The target is a C2H2-type domain-containing protein from Thermoprotei, or possibly a single domain of it: MQEVPEGVTEALRYLVVKVLAGDVVILYALKEYLIDGESPSTLSHKYRIGKFKLRGYIQRVVEKAGNYRVAQAIVRTAFSSLAALTPIVVKVPGGYYCTVCGRILTMNPERHVRLEHKDLVDRVVADCVKLAKRSKS

The starting design is a minibinder of 77 residues: QVMTFEQFRRIAERILEQYRGRKYKDPKEFAEVLAELIKQAPEVRRHEPNLSSADERIIERLVRELERYLALLRKAQ

This is the structural model for those sequences.
Amino acid sequence: MQEVPEGVTEALRYLVVKVLAGDVVILYALKEYLIDGESPSTLSHKYRIGKFKLRGYIQRVVEKAGNYRVAQAIVRTAFSSLAALTPIVVKVPGGYYCTVCGRILTMNPERHVRLEHKDLVDRVVADCVKLAKRSKS
Amino acid sequence: QVMTFEQFRRIAERILEQYRGRKYKDPKEFAEVLAELIKQAPEVRRHEPNLSSADERIIERLVRELERYLALLRKAQ
């Protein structure tokens, strides 16, 4: 059948929202963990991410993907596309600024991206899915 | 925090356009945005040590414009 598994799409959506919301560091940490085999302790120190928080991100990606090997495959095939995304939210002393809306956010940046920029998220996710299908052939 | 050159360039250009179009609501908030982008430029250089001379000149130009607009914005208050 032509459809990618729903877990692949949802894991990609999770990552797209993270990057667009400005959390680009998590993408690099996930790639180095899942693909390069770096330990959570090393990555926690390198990227200044709490170890518990990093393990939570890994767990969420693996859960959405369905298993560890699928999570690895998603990141392996999509990393360059995800890394090329330009965040739309920038952290500033006063909070989180959305560079598209032109204002400081009153809600969590990821929630803002999911709700107010759904069309952008859907388009980017669809593009990532197309690239994932291409690399399988 | 961690941005590639291309991400920094696109964000900075978007913010400069917002200044020129007066598309910000609160000048104090916007001043913080300008200041933060200026602060991030050295971090971009640190994370991408292989930047071309052309890319370095683009960063320098963007920072100069950000600094100019920040000064103008603060003076107008």

The site lies mostly between target residues A83 and I104, where the end of a helix gives way to loops and short strands. It mixes nonpolar surface, at P87, V90, V92 and Y97, with threonine hydroxyls and exposed backbone. The binder meets it with Q7, R10, I11, R14, I15 and Q18 on helix 1, and with E29, F30, E32, V33 and E36 on helix 2.

Every structure here is computed, and the effect of each edit is inferred from the modelled interface rather than measured. Each candidate is made by editing the parent, the best binder so far, and is compared with it.

With F30→K/E32→L, the binder's predicted hold on the target loosens. Both positions are on helix 2. The ring of F30 rests against target Y97, whereas lysine finds no lasting partner. Leucine at 32 touches target P93 but cannot make the glutamate's hydrogen bond to the backbone of target G94. Either loss could be responsible, and the starting design remains the parent.

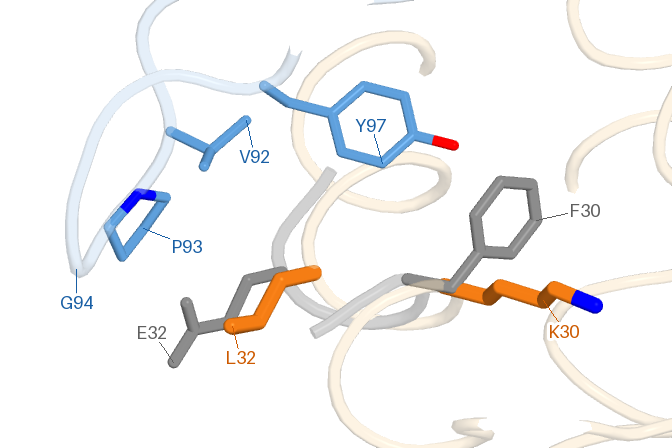
F30→K/E32→L beside target V92, P93, G94 and Y97, with old side chains in gray, new ones in orange and target residues in blue. Here and below, any dashes link polar atoms that lie close in one sampled model; the text counts only contacts that most of the models share.

The interaction modelled for R14→L/V33→A loses a great deal of strength against the parent. R14, on helix 1, lies against target T99 and hydrogen-bonds to it, while V33, on helix 2, sits against target V92 and Y97. The variant cannot be placed on the target with confidence. Removing a polar group and shrinking a nonpolar contact could both hurt, and this pair does not separate them.

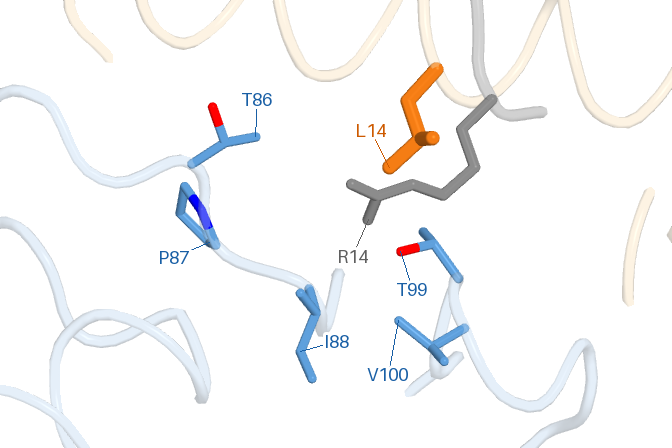
R14→L with target T86, P87, I88, T99 and V100.

Of the parent and the V2→A/E36→Q variant, the better predicted binder is the parent, by a wide margin. Alanine in the binder's N-terminal loop gives up the valine's contact with target V25. On helix 2, glutamine at 36 leans on target V92 just as glutamate does. These modest differences do not readily explain so large a drop.

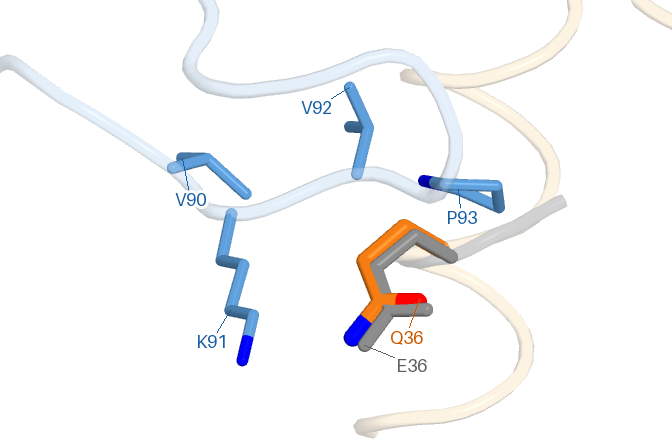
E36→Q next to target V90, K91, V92 and P93.

The sequence containing V33→I is predicted to bind much more tightly. Isoleucine keeps the valine's contacts with target V92 and Y97, and also reaches target V90. Nearby, binder E32 settles against target V92, and binder F30 eases away from target Y97. The likely explanation is that one extra carbon fills this nonpolar patch more completely while keeping the same branched shape. This candidate becomes the parent.

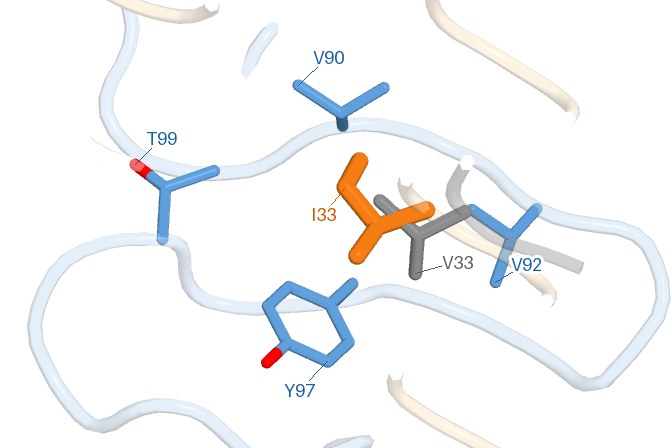
V33→I among target V90, V92, Y97 and T99.

The Q18→L variant, modelled in complex with the target, appears to be a far weaker binder. In the parent, this helix 1 glutamine hydrogen-bonds to the backbone of target T99. Leucine is similar in size, but its side chain cannot form such a bond, and the variant has no reliable placement. That suggests the amide helps to locate the helix.

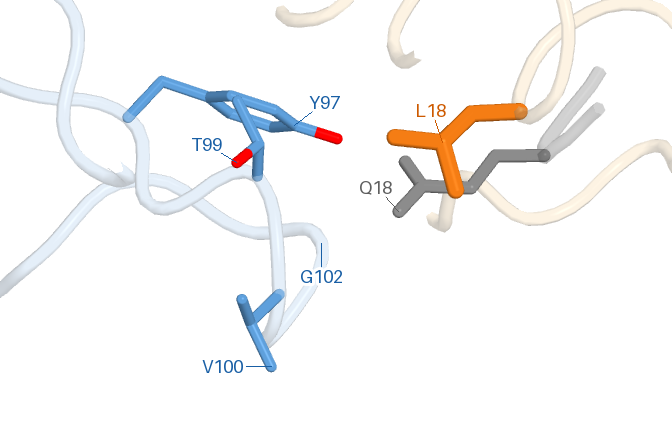
Q18→L near target Y97, T99, V100 and G102.

The model says Q7→T/E32→F greatly weakens the interface. Binder Q7 hydrogen-bonds to the target backbone at A83 and L85. Threonine keeps only the contact with target P87, probably because it is too short to reach further. Phenylalanine at 32 still lies against target V92 and P93 but loses the bond to G94, and binder I33 slips off target V90. Both edits remove bonds to the backbone, so neither can take the blame alone.

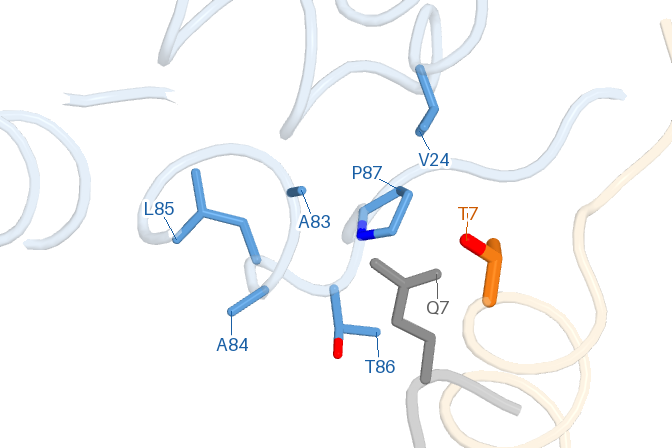
Q7→T with target V24 and the stretch from A83 to P87.

With R10→G, the binder's computed grip loosens sharply. The helix 1 arginine lies against target T86, which glycine hardly reaches. Other helix 1 residues pick up contacts, but binder E29 loses its hydrogen bond to the backbone of target I104. Glycine leaves T86 largely uncovered and also tends to destabilize helices, and either effect could contribute.

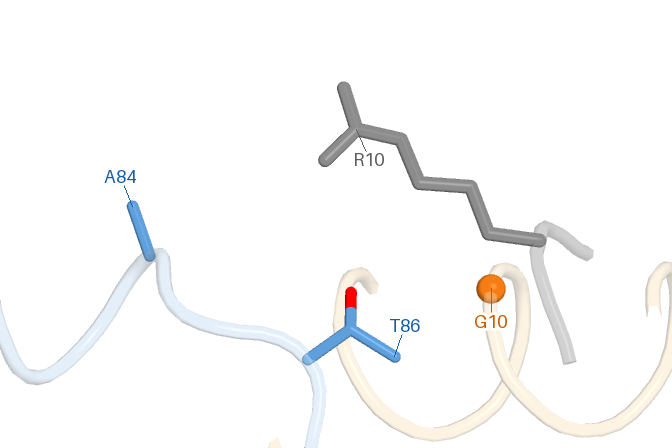
R10→G beside target A84 and T86.

The interaction predicted for V2→Y/E36→T gains strength over the parent. V2 has no stable contact in this parent, whereas tyrosine reaches V24 and Y28 on a target helix. Threonine at 36 keeps the contact with target V92. Binder Q1 now rests on target K91 and bonds to its backbone, although binder Q7 loses its bond to target A83 and binder R46 comes near the like-charged target R48. A large ring covering new surface is a plausible source of the gain, but so is a compact, uncharged neighbour for V92. Both edits join I33 in the new parent.

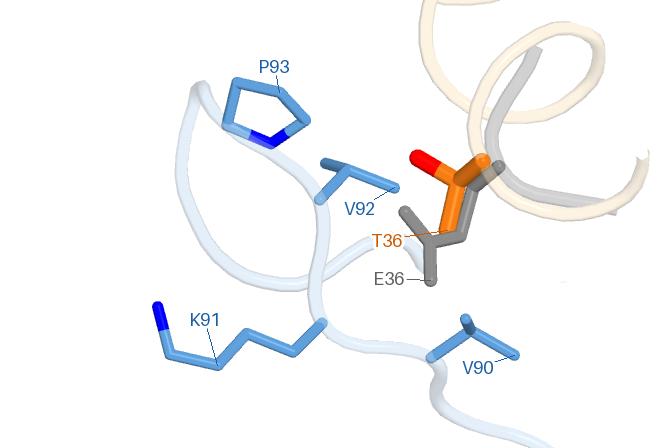
E36→T alongside target V90, K91, V92 and P93.

Between the parent and the Q7→L/Q18→V variant, the prediction strongly favors the parent. Leucine at 7 touches target V24 and P87, and valine at 18 touches target T99, but the glutamines' hydrogen bonds to the backbone of L85 and T99 are gone. Binder Q1 also leaves target K91, and binder Y2 leaves target V24. Nonpolar contact seems a poor substitute for at least one of these amides.

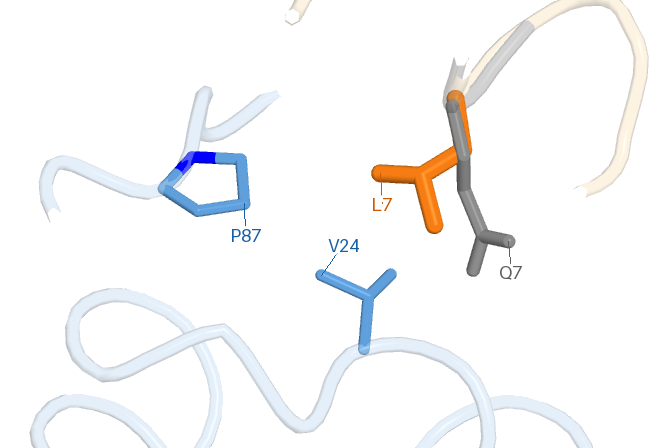
Q7→L near target V24 and P87, with the old binder laid onto the new pose.

The sequence containing Q18→L, now alongside Y2 and T36, is expected to bind far more loosely. Leucine only grazes target Y97 and T99, and the hydrogen bond to the T99 backbone is lost. The same result in two different parents strengthens the case that position 18 needs a polar tip.

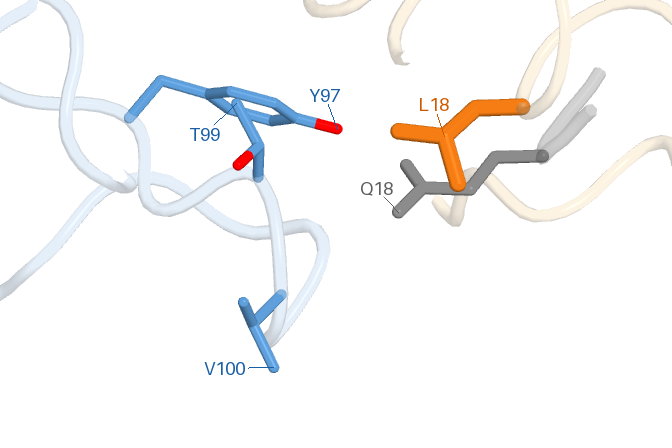
Q18→L beside target Y97, T99 and V100.

Modelled on the target, the F30→L variant seems about as good a binder as the parent. Phenylalanine only brushes target Y97 in this parent, and leucine does the same. Contacts shift elsewhere, with binder I15 and Q18 engaging target Y97 and binder Y2 leaving target V24, to no net effect. The ring appears dispensable here, but without a gain the parent keeps F30.

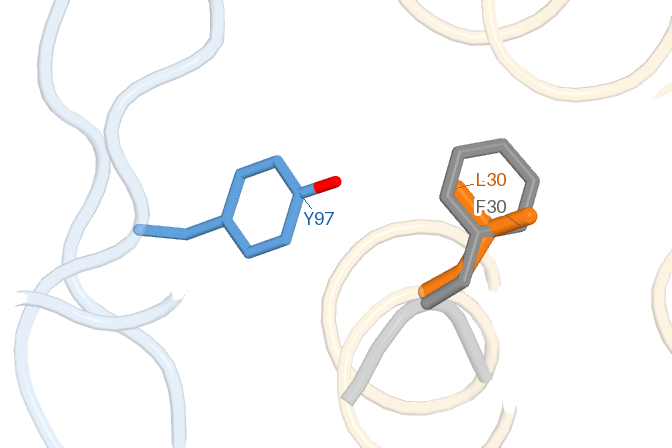
F30→L next to target Y97.

According to the model, R10→G/P49→T weakens the interface. In this parent, R10 both rests on target T86 and hydrogen-bonds to it, and glycine keeps almost none of that. Position 49, in a binder loop, makes no lasting target contact as either residue. Since R10→G also hurts on its own, it is the likelier cause.

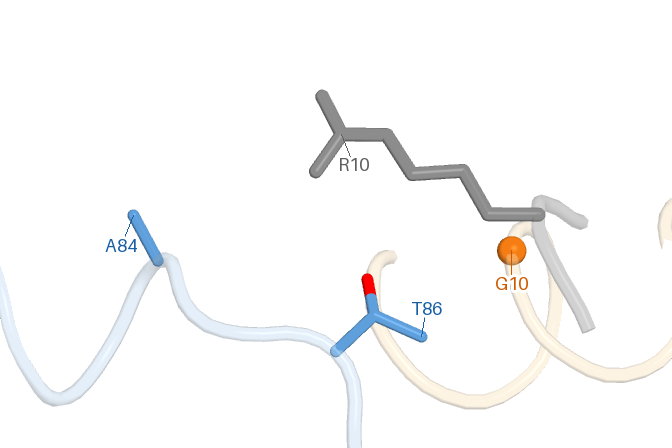
R10→G with target A84 and T86.

With E29→Y, the modelled hold on the target loosens. The helix 2 glutamate lies against target I104 and hydrogen-bonds to its backbone. Tyrosine preserves the packing but not the bond. A carboxylate is a good acceptor for a backbone NH, and the bulky ring presumably cannot put its hydroxyl in the same place.

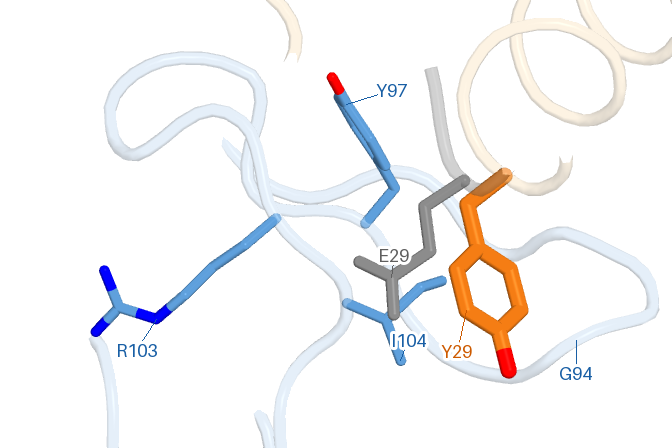
E29→Y among target G94, Y97, R103 and I104.

The interaction computed for Q40→L keeps roughly the strength of the parent. The glutamine, further along helix 2, has no regular partner on the target, and leucine only skims target V90. The position seems too peripheral for this added nonpolar surface to matter, and the edit is not kept.

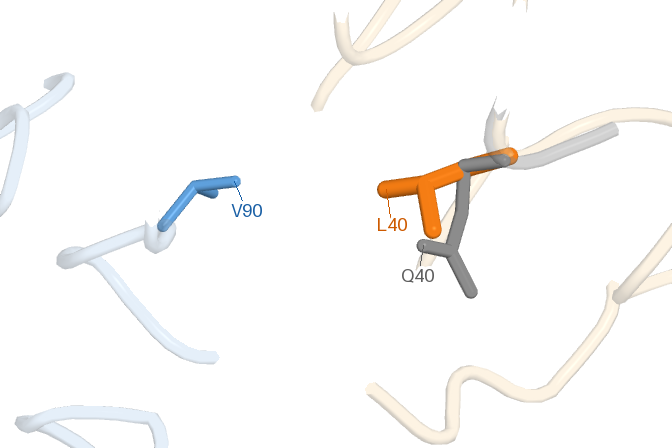
Q40→L near target V90.

Of the parent and the I33→W variant, the parent is by far the better predicted binder. Isoleucine fits against target V90, V92 and Y97, while the tryptophan variant finds no convincing position on the target. The indole is probably too large for the space. Going from valine to isoleucine helps, but the benefit of size appears to have a limit.

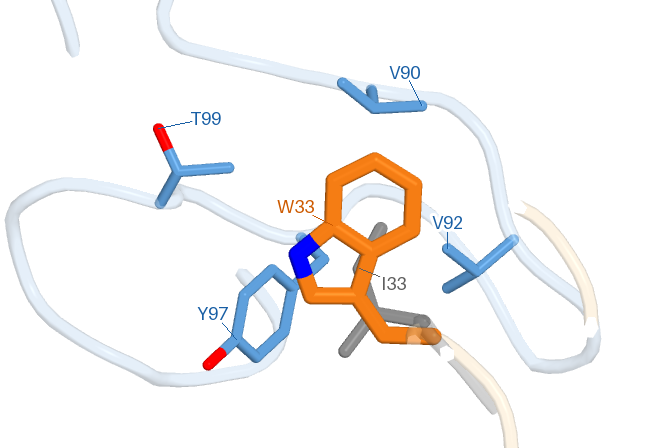
I33→W with target V90, V92, Y97 and T99.

The sequence containing R10→N is predicted to bind about as tightly as the parent. Asparagine reproduces both the packing and the hydrogen bond with target T86, and binder Q7 regains its bond to the backbone of target A83. This suggests that the arginine's charge and length are not essential, provided T86 is still engaged. The parent retains R10.

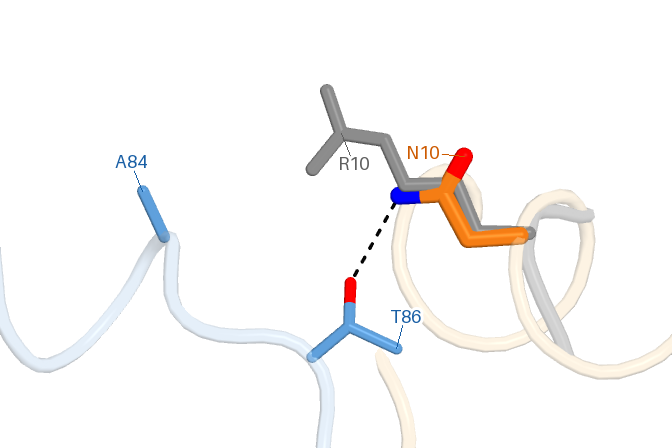
R10→N beside target A84 and T86.

In the modelled complex, the R10→M variant looks like a much weaker binder. It cannot be positioned with any certainty, so there are no new contacts to read. Methionine resembles the arginine's long nonpolar stem but is a poor hydrogen-bond partner for target T86. Set beside asparagine and glycine, it suggests that a polar side chain matters more here than a long one.

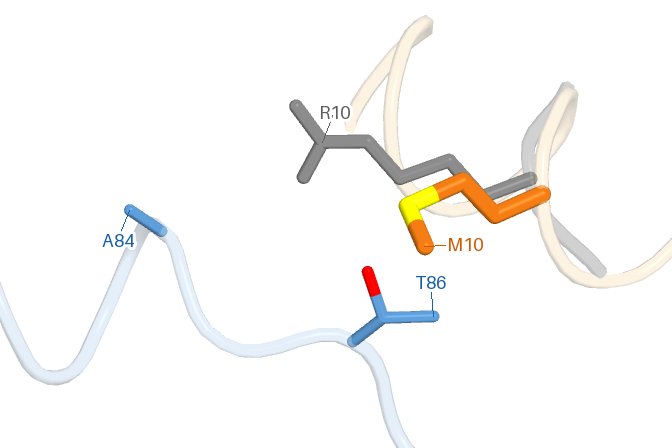
R10→M next to target A84 and T86.

The model finds that R14→N severely weakens the interface. The parent's arginine lies on target T99 and hydrogen-bonds to it, while the variant yields no trustworthy arrangement. Unlike position 10, this one does not accept asparagine. Polarity alone seems insufficient, and the arginine's reach or charge may be needed.

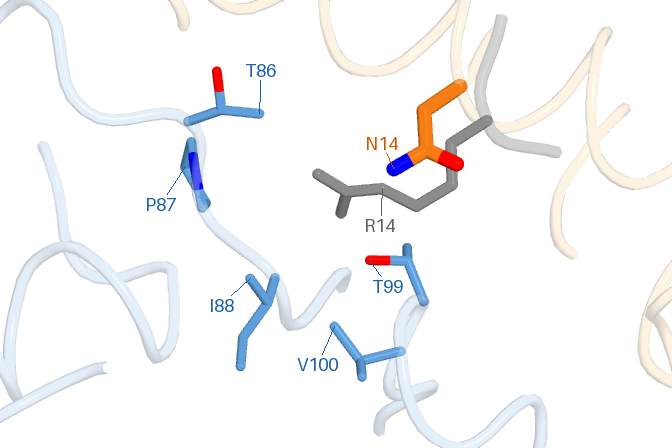
R14→N near target T86, P87, I88, T99 and V100.

With E6→P/E32→I, the binder's predicted hold is essentially unchanged. Position 6, early in helix 1, has no persistent target contact before or after. Isoleucine at 32 stays against target V92 but drops the bond to the G94 backbone, while binder M3 and I33 lose touch with target V90 and V92, respectively. The G94 bond therefore looks expendable, at least in this setting. Neither edit is carried forward.

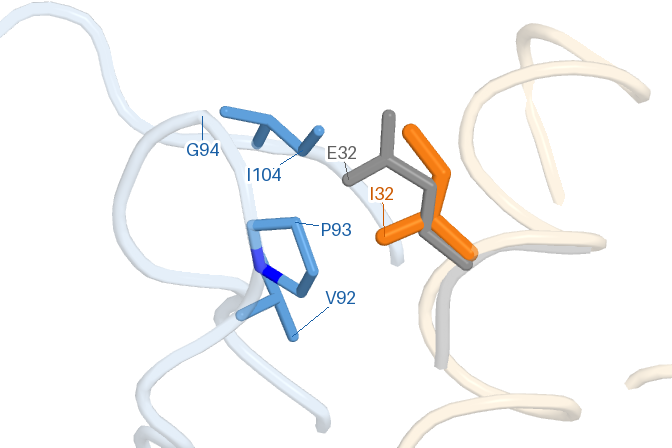
E32→I with target V92, P93, G94 and I104.

The best design overall carries V2→Y/V33→I/E36→T. Its interface is modelled with confidence, and it is predicted to bind far better than the starting design.

Its sequence is: QYMTFEQFRRIAERILEQYRGRKYKDPKEFAEILATLIKQAPEVRRHEPNLSSADERIIERLVRELERYLALLRKAQ

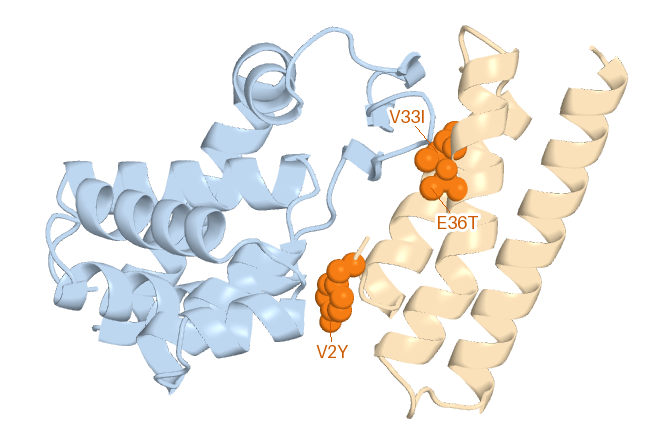
The whole final complex, with the target in pale blue, the binder in pale orange and the side chains that differ from the start as orange spheres.

The predictions favor a binder that fits the target's nonpolar patch closely and surrounds it with hydrogen bonds. At the patch formed by target V90, V92 and Y97, binder position 33 does best with isoleucine, the only edit that brings a gain by itself. Valine seems to underfill the space, and tryptophan to overfill it. Binder I11 and I15 add nonpolar contact nearby, though neither is tested. Tyrosine at binder position 2, reaching target V24 and Y28, and threonine at 36, against target V92, are favored as a pair.

Around that patch, the predictions favor polar side chains of the right reach: arginine or asparagine at binder position 10 for target T86, arginine at 14 and glutamine at 18 for target T99, and glutamate at 29 for the backbone of target I104. Glutamine at 7, bonded to the backbone of target L85, probably belongs with them, although it is only ever changed alongside another residue. There is more freedom at binder positions 30 and 40, which tolerate leucine, and at 32, which tolerates isoleucine. The changes to avoid are glycine at 10, a short side chain at 14, excess bulk at 33, and greasy replacements for the polar residues that engage target T86, T99 and I104.